Client: The target is a carrier domain-containing protein from Streptomyces.

Target sequence: MQHAHPASPHLTGVVKKILAAASEPPVDPGGLTDDEPLNGERLHINSLTLIGLLVQVEEETGVVLSDELFVGRSFATVADVTAIVEQSSEAAA

Starting minibinder: SLFYSNGPPSPAIIKEIRNAIKETIEKAEEEVKKAGLDKDEEAVRKAVEKALKDLVEEAKEEGYSDYFVDTLQEKAESYLRRFLIILFLNNN

Consultant: All structures and binding effects discussed here are computed predictions, not measurements.

Client: The first round is I85F+L89S, in the binder's helix 3. I85 rests against target F70, while L89 only grazes target G72 and R73. The pair would impair recognition. True?

Consultant: Not true; predicted recognition stays about steady, and the starting design remains the baseline. F85 reaches target F70 and V71, and S89 hydrogen-bonds to the backbone of target R73. Elsewhere, binder R18 loses its salt bridge to target E59, so gains and losses may cancel.

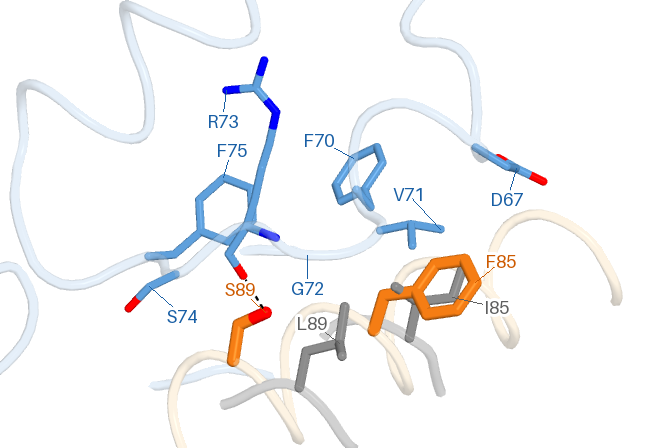
I85F+L89S near target F70, V71, G72 and R73, with old side chains gray, new ones orange and target residues blue. Only one of the repeated predictions is pictured each time, with dashes for its possible hydrogen bonds; the text goes by what most predictions agree on, which may be fewer bonds.

Client: R82, in helix 3 of the binder, forms salt bridges with target E58 and D67, hydrogen-bonds to the target's L65 backbone and touches its F70. Would R82P bind less well than the baseline?

Consultant: Yes, less well by prediction. The variant cannot be placed reliably on the target, so its contacts are unknown. Proline removes the positive charge and tends to disrupt helices, and either could contribute.

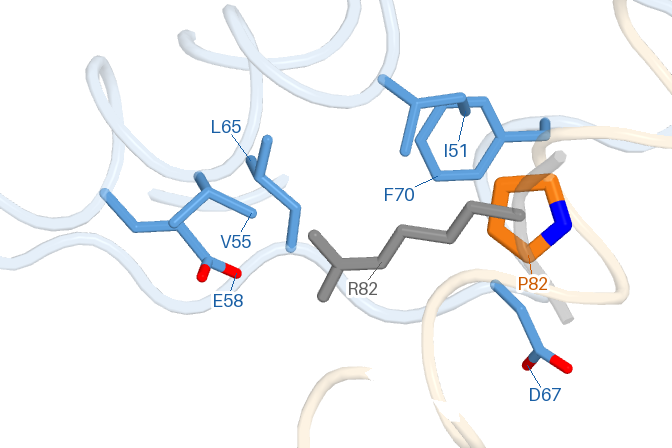
R82P with target E58, L65, D67 and F70.

Client: Binder R18, in helix 1, touches target V55 and pairs with E59. Binder Y79, in helix 3, lies against target I51 and V55. What does R18I+Y79I do to affinity?

Consultant: It raises predicted affinity greatly, and this becomes the baseline. I18 covers target G52, V55 and Q56, while I79 keeps the tyrosine's partners. The binder shifts: its K22 gains target L48 and T49, and its K75 gains target V55, while its E29 and I86 leave target L48 and L50, respectively. Compact hydrophobic side chains probably fit this largely nonpolar helix face better, though this round cannot divide the credit.

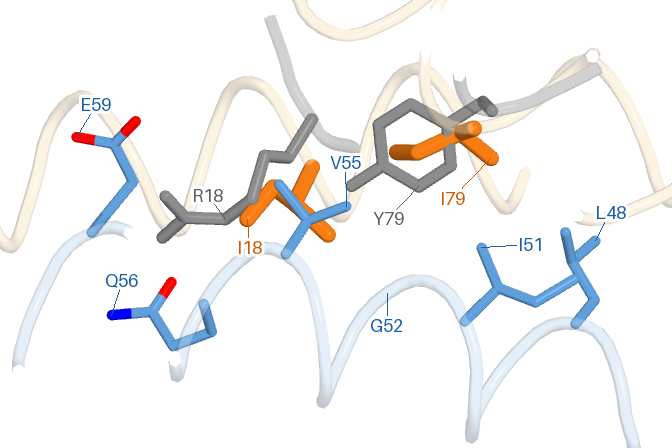
R18I+Y79I with target I51, G52, V55, Q56 and E59.

Client: Binder R82 retains its polar links and now touches target I51 as well as F70. Does R82N bind more tightly than the baseline?

Consultant: No, it is predicted to bind far less tightly. No dependable bound arrangement emerges. Asparagine is polar, but neutral and much shorter, so it presumably cannot stand in for an arginine that spans two acidic residues.

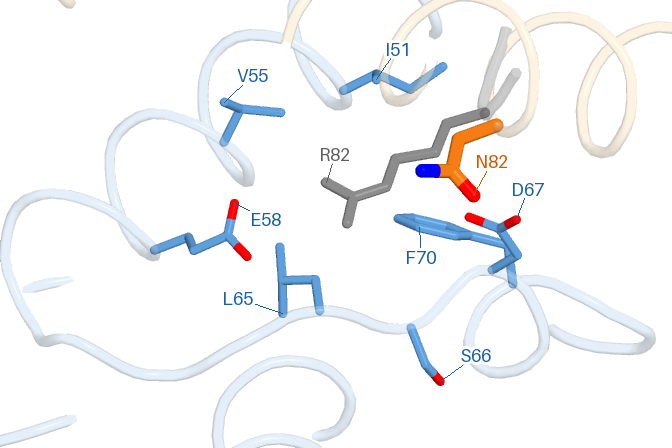
R82N with target I51, E58, L65, D67 and F70.

Client: Binder K22, in helix 1, makes a salt bridge to target E24, touches target L48 and T49, and hydrogen-bonds to the latter. Choose one label for K22V: beneficial, detrimental or neutral.

Consultant: Beneficial in the predictions, and it joins the baseline. V22 contacts only target L48. Exposed polar links often earn little because water competes for them, so a small, rigid hydrophobic group beside that leucine may be worth more than a flexible lysine.

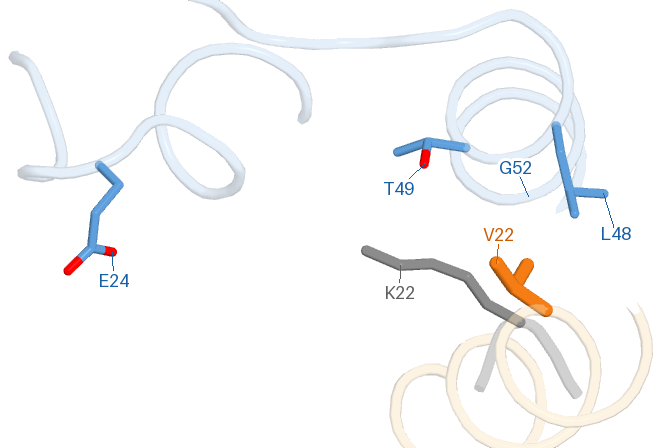
K22V with target E24, L48 and T49.

Client: R82V replaces the binder arginine that bridges target E58 and D67 and now lies along target I51, L65 and F70. It would impair recognition. True?

Consultant: True, modelled recognition is impaired. V82 touches target I51, D67 and F70, but both salt bridges and the backbone hydrogen bond are gone. Nonpolar contact apparently does not make up for them.

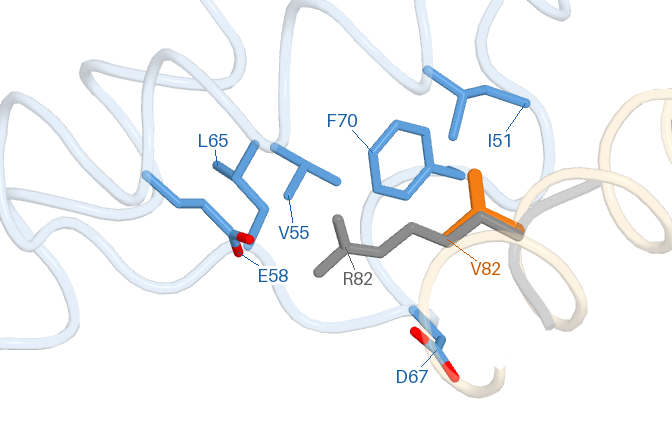
R82V with target I51, E58, D67 and F70.

Client: R81I+R82L changes that same arginine and its helix 3 neighbour R81, which also pairs with target D67. Would this variant bind less well than the baseline?

Consultant: Yes, it is expected to bind far less well. Its placement is too uncertain to describe contacts. Removing both positive charges probably leaves the target's acidic patch without partners.

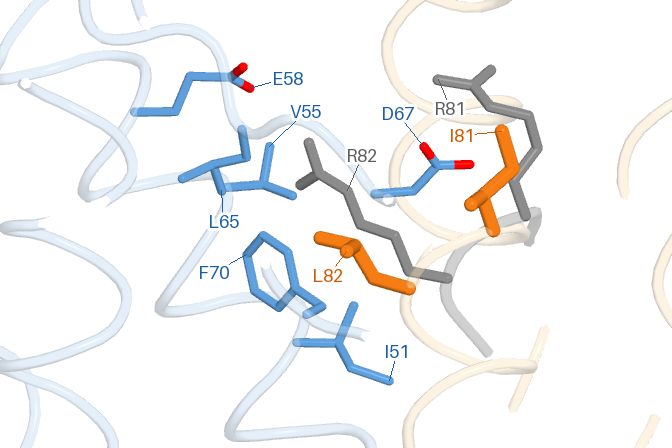
R81I+R82L with target E58, L65, D67 and F70.

Client: Binder S78, in helix 3, just brushes target V55. What does S78T do to affinity?

Consultant: It raises computed affinity, and T78 is carried forward. Threonine also makes only glancing contact with target V55, so the contacts do not explain the gain.

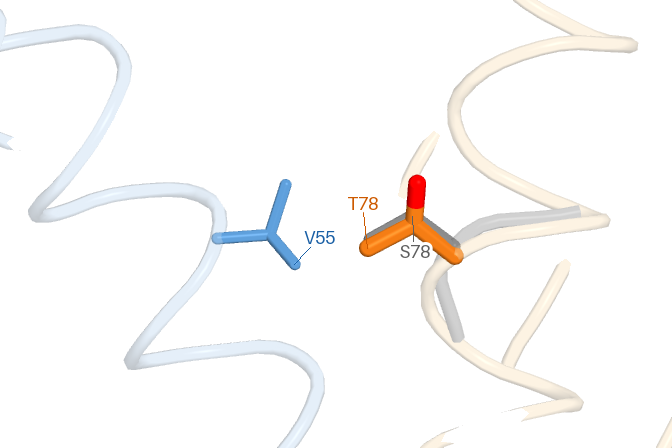
S78T with target V55.

Client: Binder I18 sits over target G52, V55 and Q56. Does I18E bind more tightly than the baseline?

Consultant: No, far less tightly in the predictions. E18 still meets target V55 and Q56 but loses G52. A carboxylate is costly to shield from water against a nonpolar surface, and nearby target E59 may repel it too.

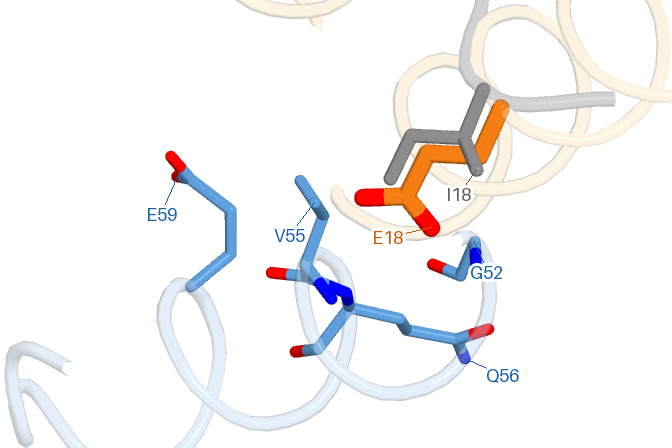
I18E with target G52, V55, Q56 and E59.

Client: Binder R81 pairs with target D67, and binder I85 leans on target D67, F70 and V71. Is R81M+I85L beneficial, detrimental or neutral?

Consultant: Detrimental, as modelled. M81 touches target D67 without a salt bridge, and L85 keeps target D67 and V71 but loses F70. Either the missing charge or the lost contact with the aromatic ring could be responsible.

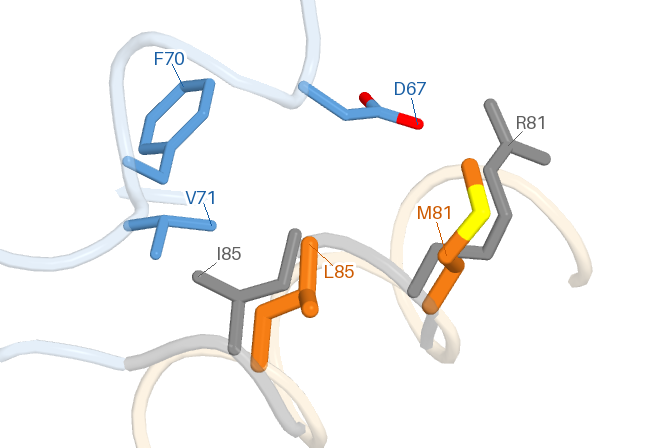
R81M+I85L with target D67, F70 and V71.

Client: Binder S5 lies in a loop with no consistent target contact, while binder I79 meets target I51 and V55. S5R+I79Y would impair recognition. True?

Consultant: True, predicted recognition is severely impaired. R5 finds no lasting partner either. Y79 touches target L48, I51 and G52 and hydrogen-bonds to the backbone of L48 and G52, but gives up V55. Binder K75 also loses its packing against target E59. The tyrosine is the likelier cause, since it sits in the interface, where its bulk may outweigh the new hydrogen bonds. An effect of S5R cannot be excluded.

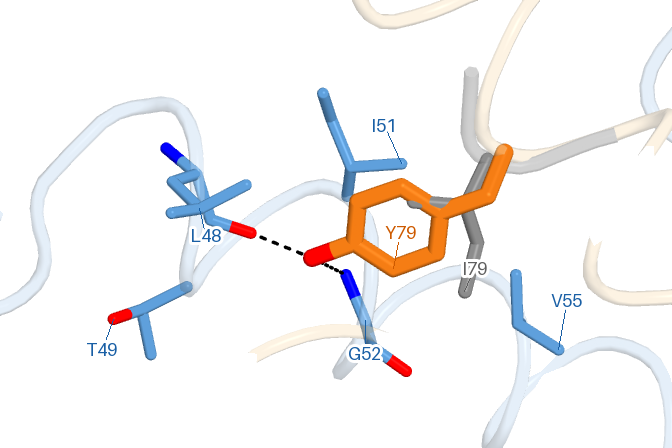
I79Y with target L48, I51, G52 and V55.

Client: Binder K75, in helix 3, touches target V55 and forms a salt bridge with E59. Binder R82 still links target E58, L65 and D67. Would K75W+R82I bind less well than the baseline?

Consultant: Yes, far less well by prediction. W75 keeps both target neighbours, with a hydrogen bond to E59 replacing the salt bridge. I82 reaches only target I51 and F70. Binder I14 and K15 also lose target E59 and Q56, respectively. Giving up charge pairing at two sites plausibly explains the drop, though neither mutation is isolated.

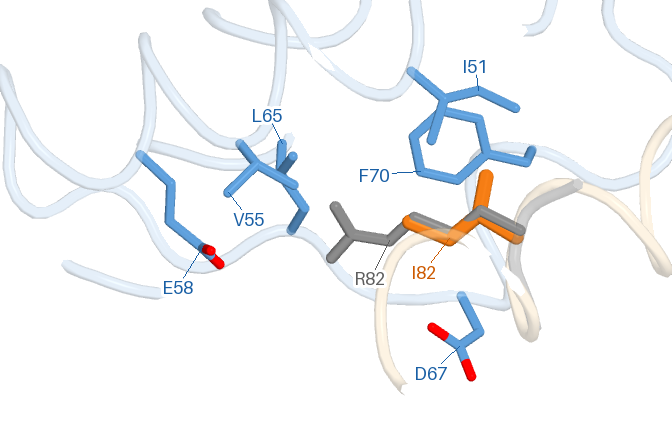
R82I with target I51, E58, D67 and F70.

Client: Binder K15, in helix 1, lies against target Q56. What does K15V do to affinity?

Consultant: It leaves predicted affinity about the same, so the baseline keeps K15. V15 also contacts target Q56, which suggests that this contact needs neither the length nor the charge of lysine.

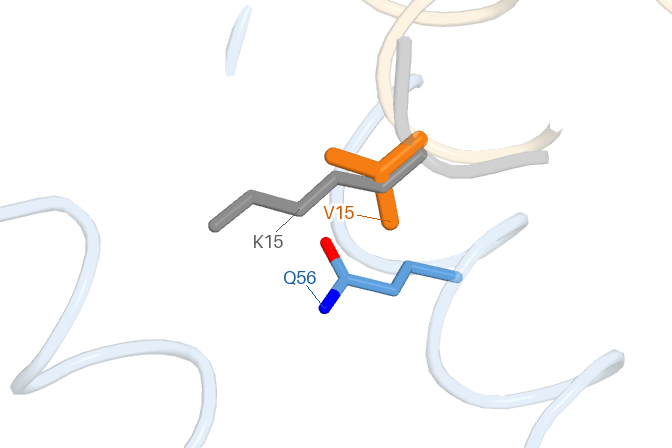
K15V with target Q56.

Client: Take R82L alone, replacing the binder's links to target E58, L65 and D67 beside I51 and F70. Does it bind more tightly than the baseline?

Consultant: No, it is computed to bind less tightly. L82 lies against target I51, D67 and F70. Leucine can seemingly imitate the arginine's nonpolar stem, but offers nothing in place of its charged, hydrogen-bonding tip.

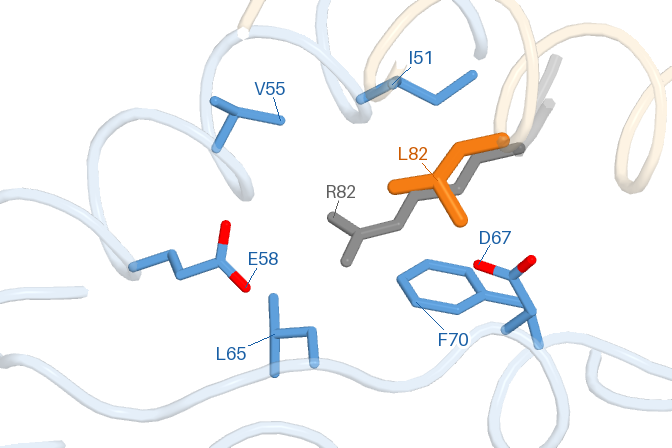
R82L with target I51, E58, D67 and F70.

Client: R82V comes up again, now with T78 in the binder and the same starting contacts for the arginine. Which label fits: beneficial, detrimental or neutral?

Consultant: Strongly detrimental in this prediction. V82 touches only target I51 and F70, without the D67 contact it makes on the earlier baseline. That may contribute to the larger penalty, but the common thread is the loss of the arginine's polar network.

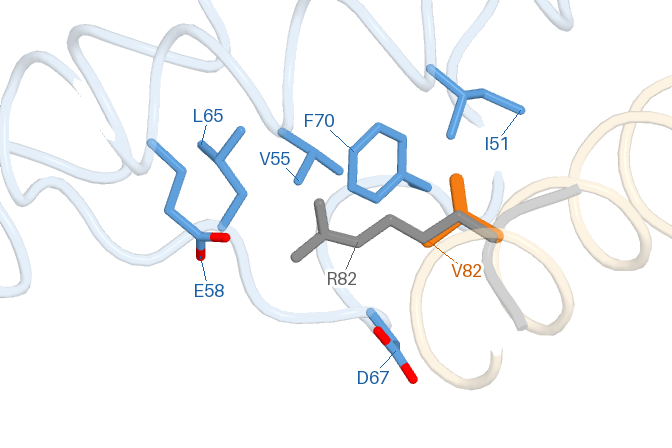
R82V with target I51, E58, L65, D67 and F70.

Client: Binder I85 nestles against target D67, F70 and V71. I85W would impair recognition. True?

Consultant: True, recognition is expected to suffer. W85 retains only target V71, so tryptophan may be too large to settle into the same spot. Both poorer variants at this position lose target F70, whereas the neutral one containing phenylalanine keeps it, although only tryptophan appears as a single mutation.

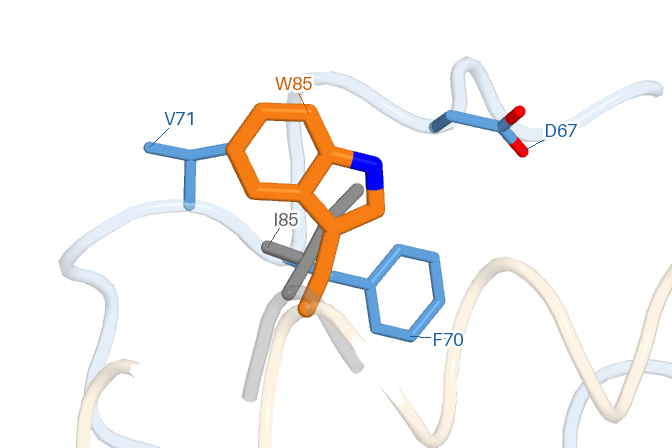
I85W with target D67, F70 and V71.

Client: Binder F83, in helix 3, touches target L48. Would F83D bind less well than the baseline?

Consultant: No, about as well by prediction, and F83 stays. D83 still contacts target L48. Tolerance of such a drastic change suggests that the ring contributes little here, perhaps because the position is partly exposed to water.

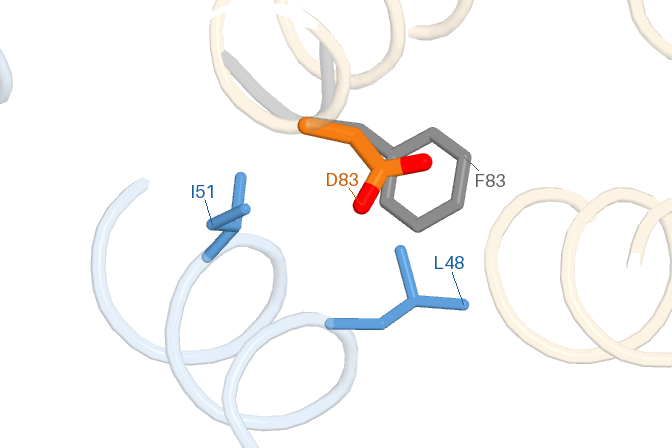
F83D with target L48 and I51.

Client: Binder I79 rests on target I51 and V55. What does I79W do to affinity?

Consultant: It sharply reduces modelled affinity. W79 keeps both partners and adds target L54, but the binder shifts. Its I14 loses target E59, its I18 loses target G52, and its K15 trades target Q56 for E59, while its I86 gains target L50. The large ring probably pushes helix 1 out of its close fit, consistent with the poor showing of the tyrosine variant.

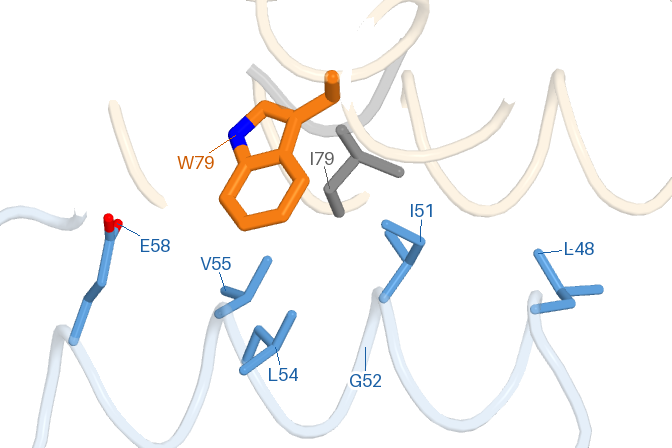
I79W with target I51, G52, L54 and V55.

Client: Which design ranks best overall?

Consultant: The one carrying R18I+K22V+S78T+Y79I. It is predicted to bind far better than the start, and its interface is modelled with confidence.

Its sequence is: SLFYSNGPPSPAIIKEIINAIVETIEKAEEEVKKAGLDKDEEAVRKAVEKALKDLVEEAKEEGYSDYFVDTLQEKAETILRRFLIILFLNNN

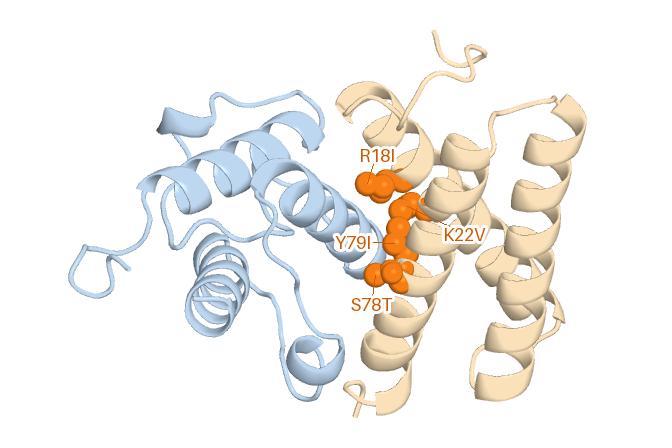
The whole final complex, with the target pale blue, the binder pale orange and the side chains that differ from the start as orange spheres.

Client: What does this target want from a binder?

Consultant: The predictions favor compact hydrophobic side chains along the target helix bearing L48, I51, G52 and V55. On the binder, that means isoleucine at 18 and 79 and valine at 22. They also favor threonine at 78, for reasons the contacts leave open.

Beside that surface, they favor arginine at binder position 82, which pairs with target E58 and D67 and hydrogen-bonds to the L65 backbone. Every variant replacing it ranks lower. Binder I85 is worth keeping against target F70. The salt bridges from binder K75 and R81 to target E59 and D67 may help too, though that evidence comes only from combined mutations.

The changes to avoid are a neutral residue at binder position 82, a negative charge at 18, large aromatic rings at 79 and tryptophan at 85. Binder positions 15 and 83 appear more forgiving. Extra hydrogen bonds or a larger side chain do not ensure better predicted binding when they disturb the fit of neighbouring residues.